# Designing a minibinder for a Bullifex hydrolase

The target is a HAD-IA family hydrolase from Bullifex, possibly one domain of it. Its site spans helices and loops, mixing hydrophobic and charged side chains.

Target sequence: MNRLYIFDLGGVLIKNFHTLPEMAKIMGVSEKELNDDFELYARPLMEGYMSTNDYYDHLLTHYGYKVNGDFFKDTFHPVRNEVMIEIAGKLKAKGNKTAIGSNTFAPHWPIIDKLDIRKSFTNCYASHEIHLIKPDKEFWLYIMDKEGFTPENTTFVDDYIENIEGAAALGIETFHYTGDDEALLNFFKDRI

Starting minibinder, 93 residues: SPLTEEEIEEIERKVEHLIKNPEENVDDFLKGYLRVLGKAAKQGLIPRSEYPQIYKDVLEVQKADLGEKVKIFKRFKKVLKDIKKYLRERLAQ

Predicted structure:
């Protein structure tokens, strides 16, 4: 029986995806200070109700830092997580539906597209495009409706426990990926 | 952690103070307000149709003149009142 497999990007399909440490260094502020500030705006940014230019205006007002170029894009240096991408490709080759389900925003996508990850996936769902964000239940309900699947026939892979808990509350099978590739391969061994 | 009525009421008191003193710095209020909004959104307490105006007001209050700030603060107060109402309705179920 075919299943829907929804994969997170950051910490799952890609590694080295954090921008805030490099941004904080460039701005001359602590990582903690920038992280605390970003957390106040993360939801509207990733849901697409606030543009990255709006956030840059905030950085100018609050920190006096004038962003040159595209700060979120220029500090984003991801690499492929080959084991995870291979698993997604094998699931798709067996006739399953594979989707990316990511809390992201627009500046990262030109860089992500250069990693050539999308070919292993039937569809890609970015929070800023659909205006829905993990761990809100509507995020998974939207994807499952678009793909024609139910919670009982869906699996969700993410590294962030709150997203795992959000999906599990809907009855979705979950795999909390902690970077343990042995556990990952064991979970998927009979499906690939 | 789940949003509580006490958290909402704390932020309500801050916005009531800002309505009376609109020249005061908004940063402390905005931190609390954004935290309440995030929890409320996570719990589905805000109709999704309201998000564009809510976040537009958050951006605009930081650079608005005093007359416009008071109008925005009154809208923040209404949002908080609505969230408190929705929370009470959710807990009664």
């Amino acid at each position: 029986m075919n299943r829907l497999y929804i994969f997170d990007l950051g910490g799952v399909l890609i590694k080295n995806f954090h921008t805030l440490p490099e941004m904080a260094k460039i701005m001359g502020v602590s990582e903690k200070e920038l992280n605390d500030d970003f957390e106040l705006y993360a939801r509207p940014l990733m849901e697409g109700y606030m543009s990255t230019n709006d956030y840059y205006d905030h950085l100018l007002t609050h920190y006096g830092y004038k962003v040159n170029g595209d700060f979120f894009k220029d500090t984003f240096h991801p690499v492929r997580n080959e084991v995870m991408i291979e698993i997604a490709g094998k699931l798709k080759a067996k006739g399953n539906k594979t989707a990316i389900g990511s809390n992201t925003f627009a500046p990262h996508w030109p860089i992500i597209d250069k990693l050539d990850i999308r070919k292993s996936f039937t569809n890609c769902y970015a929070s800023h495009e659909i205006h829905l964000i993990k761990p809100d239940k509507e995020f998974w309900l939207y994807i499952m409706d678009k793909e024609g699947f139910t919670p009982e026939n869906t699996t969700f892979v993410d590294d962030y426990i709150e997203n795992i808990e959000g999906a599990a509350a809907l009855g979705i099978e979950t795999f909390h990926y902690t970077g343990d590739d042995e556990a990952l391969l064991n979970f998927f061994k009979d499906r690939i | 952690s789940p949003l509580t009525e006490e958290e909402i009421e704390e932020i309500e008191r801050k916005v009531e103070h800002l309505i009376k003193n609109p020249e005061e710095n908004v940063d402390d209020f905005l931190k609390g307000y954004l935290r309440v909004l995030g929890k409320a959104a996570k719990q589905g307490l805000i109709p999704r149709s309201e998000y564009p105006q809510i976040y537009k007001d958050v951006l605009e209050v930081q650079k608005a003149d005093l007359g416009e700030k008071v109008k925005i603060f009154k809208r923040f107060k209404k949002v908080l009142k609505d969230i408190k109402k929705y929370l009470r309705e959710r807990l009664a179920q």

All structures and binding changes here are computed, not measured. Each trial modifies the current lead, the best design so far. Substituted residues are the binder's, and the partners they touch are the target's. Binder positions 27 to 42 lie in helix 2, and 48 to 63 in helix 3.

## Trial 1

Q: K42 touches P135 and pairs with E162, L59 rests on M50 and D54, and Q62 grazes Y41 and H58. Do K42->L, L59->Y and Q62->D weaken or strengthen the grip?

A: They weaken the predicted grip greatly. No reliable complex emerges, leaving the cause unclear.

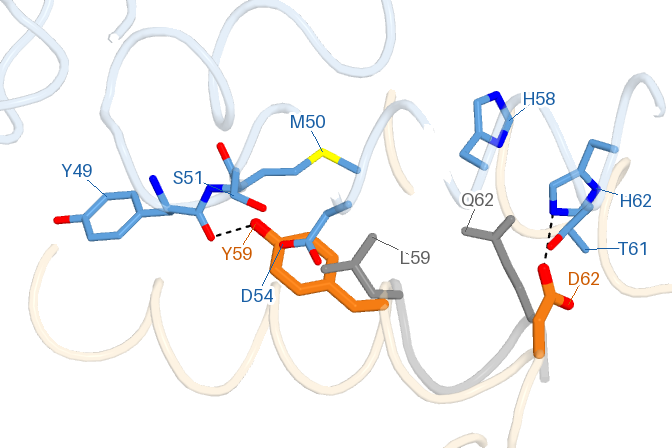
L59->Y and Q62->D near target M50, D54 and H58, with old side chains gray, new ones orange and target residues blue. Dashes in these pictures mark polar contacts in a single prediction; the description keeps to bonds found in a majority of the models.

## Trial 2

Q: G38 skims R43, A41 lies against it, and Y55 covers P44 and Y49. What's the likely effect of G38->E, A41->N and Y55->K?

A: Likely a large loss in binding, with no dependable placement. Trading an aromatic ring for a charge may spoil a hydrophobic contact.

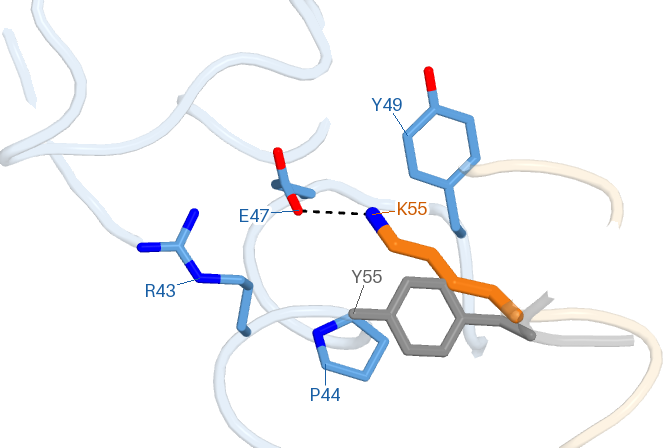
Y55->K beside target R43, P44, E47 and Y49.

## Trial 3

Q: K31 leans on L40, while K42 meets P135 and E162. What happens with K31->A and K42->R?

A: Predicted binding improves greatly, making this the current lead. A31 still touches L40, and R42 keeps P135 but loses the E162 salt bridge. These contacts don't explain the gain.

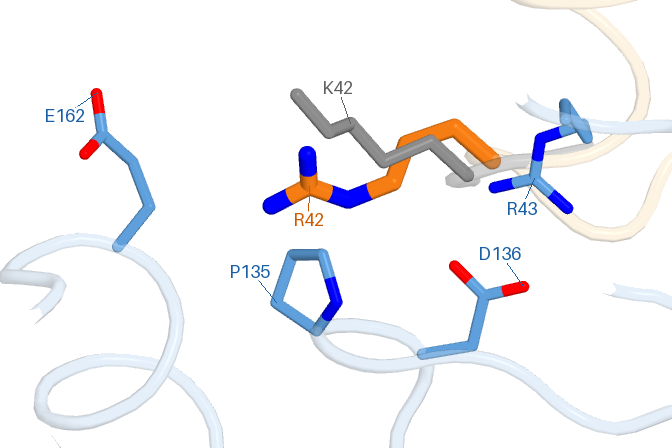
K42->R with target R43, P135, D136 and E162.

## Trial 4

Q: G38 only brushes R43. Is binding lower or higher after G38->N?

A: Higher, as predicted, and the substitution is kept. N38 hydrogen-bonds to the backbone of L40, which glycine has no side chain to reach. That bond plausibly outweighs binder A31 leaving L40 and binder R42 nearing the like-charged R43.

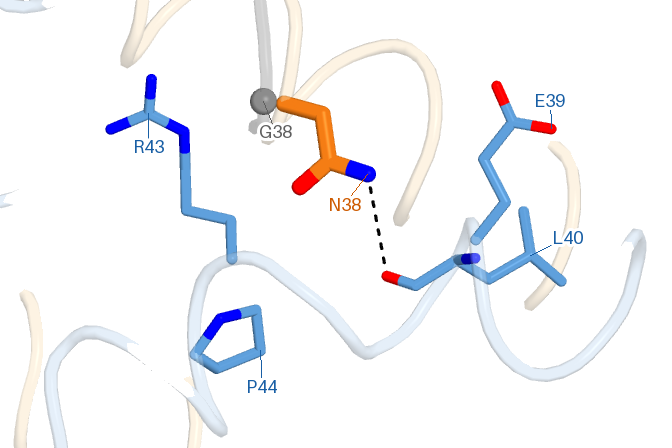
G38->N near target E39, L40, R43 and P44.

## Trial 5

Q: L34 nestles against L40 and Y41, R48 pairs with E47, and Q62 now hydrogen-bonds to Y41 and H58. True or false: L34->S, R48->F and Q62->M change binding very little.

A: False; predicted binding deteriorates sharply, and the binder's position becomes uncertain. Removing hydrophobic and polar contacts together may be too much.

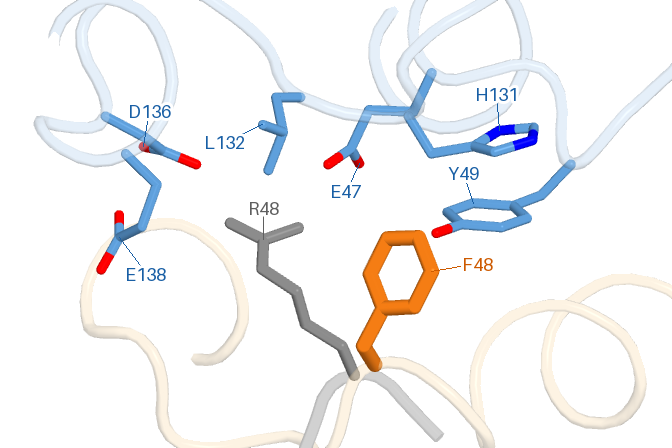
R48->F amid target E47, Y49, L132 and D136.

## Trial 6

Q: L34 touches L40 and Y41, R35 touches L40, and Y51 sits on Y49. What are L34->Y, R35->S and Y51->N likely to do to binding?

A: Likely diminish it. Y34 additionally reaches P44 and N51 keeps Y49, but S35 hardly meets L40. Binder D27 loses H62, and binder Q62 its bond to Y41, perhaps because the larger ring shifts the fit.

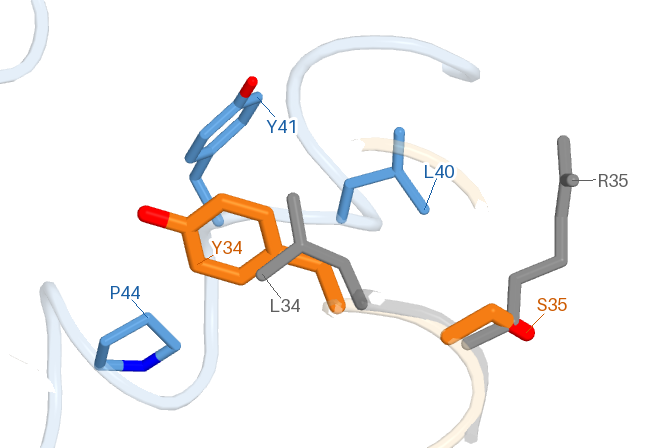
L34->Y and R35->S facing target L40, Y41 and P44.

## Trial 7

Q: R35 rests on L40, and Q62 bonds to Y41 and H58. Do R35->Y and Q62->N weaken or strengthen the grip?

A: Neither; the predicted grip is essentially unchanged, and the current lead stays. Y35 only skims L40 and N62 only skims T61, while binder V58 gains M50. The original contacts seem dispensable or compensated.

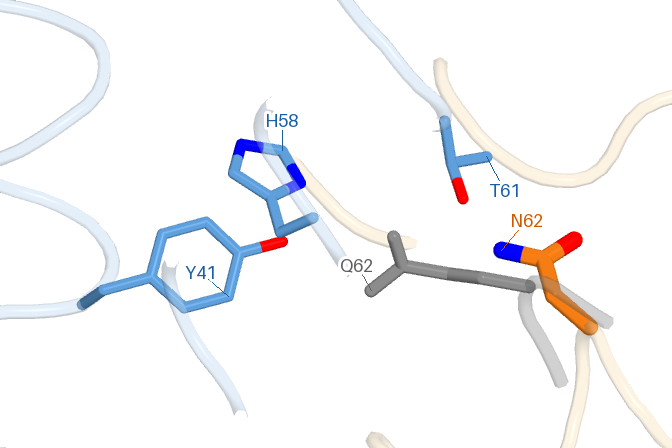
Q62->N near target Y41, H58 and T61.

## Trial 8

Q: A41 adjoins R43, and Y55 lies across P44 and Y49. What's the likely effect of A41->H and Y55->F?

A: Likely a large loss in binding, although H41 hydrogen-bonds to E47 and F55 keeps both partners. Histidine's bulk or the missing tyrosine hydroxyl could be responsible; the contacts don't settle it.

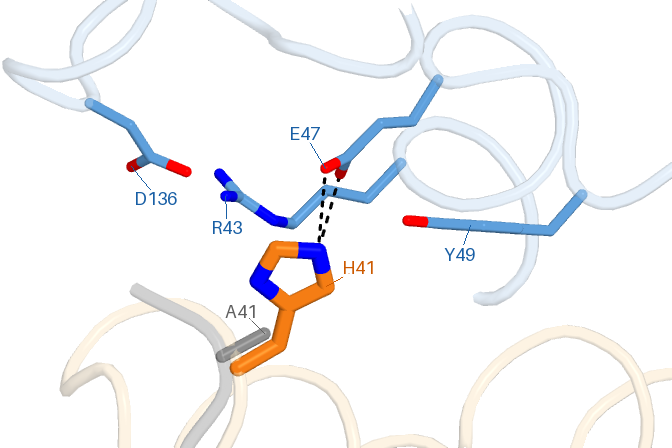
A41->H with target R43, E47, Y49 and D136.

## Trial 9

Q: L34 contacts L40 and Y41, Y51 contacts Y49, and Y55 spans P44 and Y49. What happens with L34->V, Y51->A and Y55->L?

A: Binding probably deteriorates severely, and no trustworthy arrangement is found. The side chains are all hydrophobic but smaller, and may cover the target's surface too thinly.

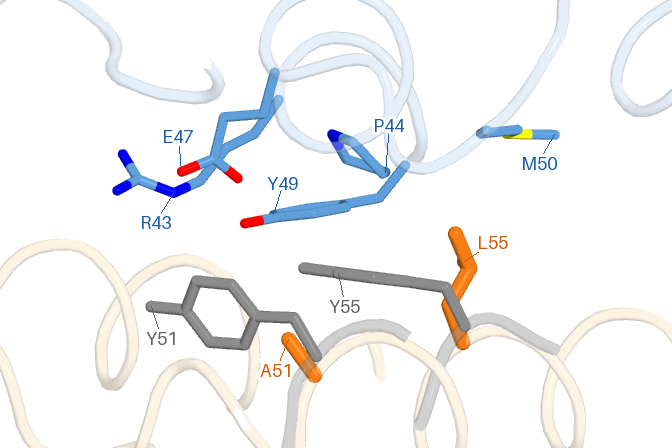
Y55->L and Y51->A near target P44, Y49 and M50.

## Trial 10

Q: R48 forms a salt bridge with E47, and Y55 presses on P44 and Y49. Is binding lower or higher after R48->G and Y55->R?

A: Predicted to be far lower, with docking unresolved. Glycine can loosen a helix, and arginine may be a poor replacement for the ring.

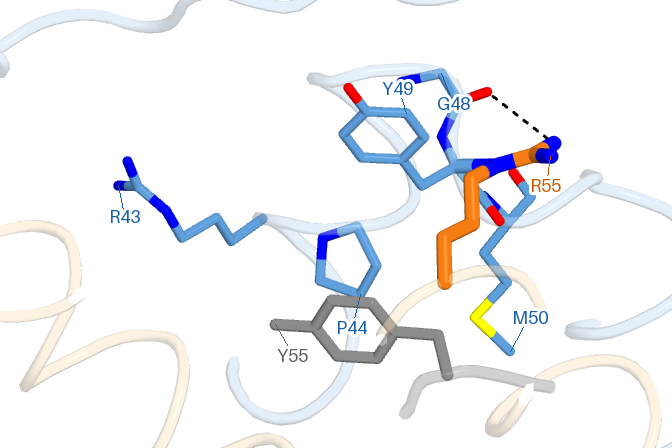
Y55->R beside target R43, P44, Y49 and M50.

## Trial 11

Q: D27 hydrogen-bonds to H62, Y51 rests on Y49, and L59 touches M50 and D54. True or false: D27->E, Y51->K and L59->A change binding very little.

A: False; predicted binding improves, and all three enter the current lead. E27 keeps H62, while A59 retains only D54. K51 still lies along Y49 and pairs with E47, despite nearby positive R43. Binder R48 gives up E47 and binder Q62 its hydrogen bonds, but binder K63 pairs with D57. The new salt bridges may help, though no substitution is tested alone.

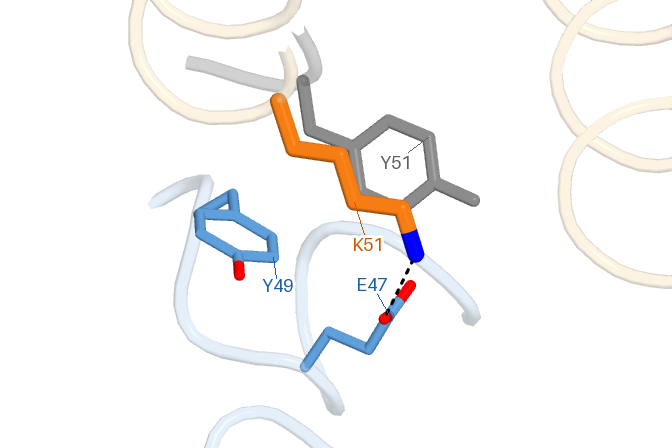
Y51->K with target E47 and Y49.

## Trial 12

Q: R48 now leans on L132, and P52 on Y49. What are R48->H and P52->W likely to do to binding?

A: Likely next to nothing, so neither is kept. H48 makes only glancing contacts, while W52 reaches G48, Y49 and H131. Either the changes offset each other or this edge is tolerant.

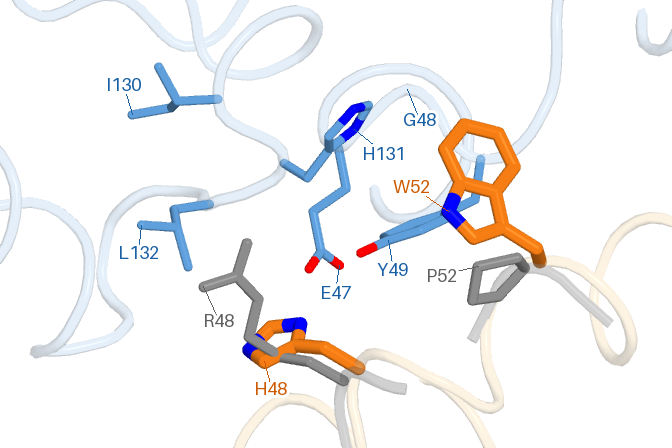
R48->H and P52->W near target Y49, H131 and L132.

## Trial 13

Q: E27 bonds to H62, L34 sits against L40 and Y41, and R35 against L40. Do E27->R, L34->R and R35->H weaken or strengthen the grip?

A: They weaken the predicted grip greatly. R27 keeps H62 and bonds to the T61 backbone, R34 keeps both partners and bonds to Y41, and H35 scarcely reaches L40. Placing charge on a hydrophobic patch may cost more than the new hydrogen bonds repay.

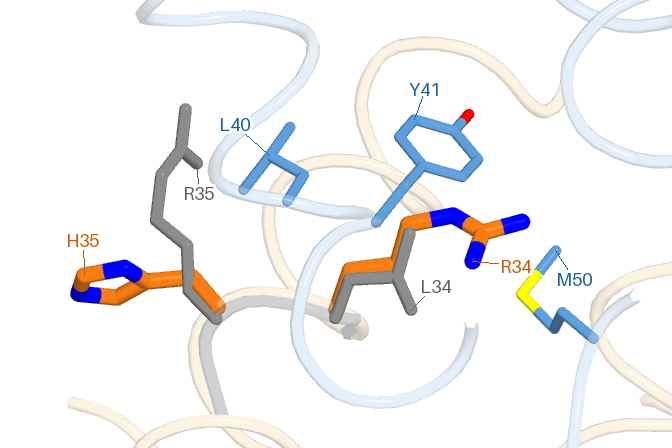
L34->R and R35->H with target L40, Y41 and M50.

## Trial 14

Q: L34 and R35 share L40, and L34 also meets Y41. What's the likely effect of L34->S and R35->N?

A: Likely a loss in binding. S34 holds only L40, which N35 merely grazes. Since losing the R35 contact was tolerated in trial 7, the missing leucine is the likelier cause.

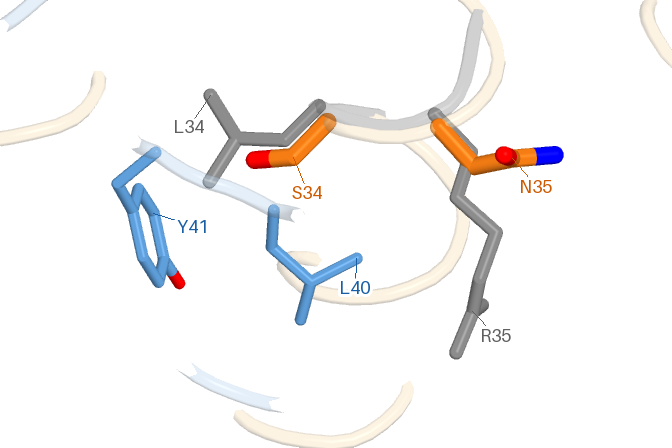
L34->S and R35->N facing target L40 and Y41.

## Trial 15

Q: L34 covers L40 and Y41, K51 engages E47 and Y49, and P52 touches Y49. What happens with L34->F, K51->I and P52->W?

A: Binding probably deteriorates sharply. F34 adds M50 and W52 adds H131, but I51 loses the E47 salt bridge. W52 was tolerated in trial 12, so suspicion falls on that lost pairing or phenylalanine's bulk.

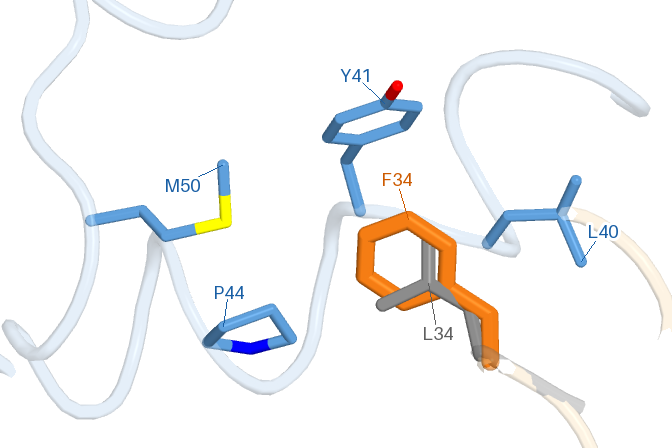
L34->F against target L40, Y41, P44 and M50.

## What the predictions favor

The best design comes from trial 11 and carries D27->E, K31->A, G38->N, K42->R, Y51->K and L59->A. Its interface is modelled with confidence, and it is predicted to bind far better than the start.

Final sequence: SPLTEEEIEEIERKVEHLIKNPEENVEDFLAGYLRVLNKAARQGLIPRSEKPQIYKDVAEVQKADLGEKVKIFKRFKKVLKDIKKYLRERLAQ

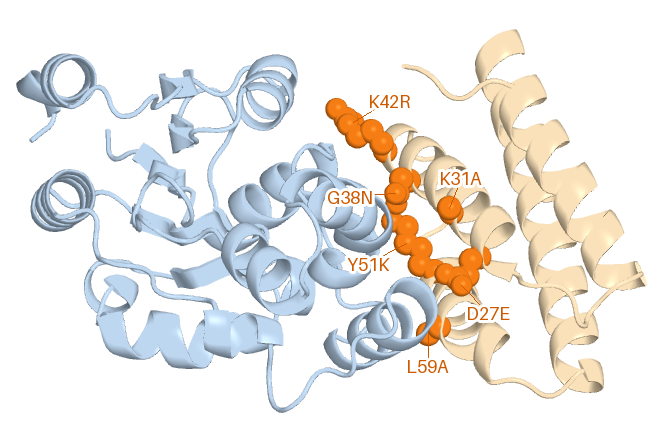
The final complex, with the target pale blue, the binder pale orange and side chains that differ from the start as orange spheres.

The predictions favor a hydrophobic center: binder L34 on target L40 and Y41, and binder Y55 on target P44, Y49 and M50. Every trial replacing either fares worse, though always alongside other substitutions. A small binder A41 beside target R43 also seems preferable.

Around that center, they favor well-placed polar groups. Binder N38, bonded to the target's L40 backbone, is the only individually demonstrated gain. Binder K51 and K63 supply positive charges for target E47 and D57, and binder E27 hydrogen-bonds to target H62. Binder positions 35, 48, 52 and 62 appear more forgiving.

Avoid charging, shrinking or enlarging the central side chains, and be wary of bulk added just to make contacts, since extra contacts repeatedly accompany weaker predicted binding.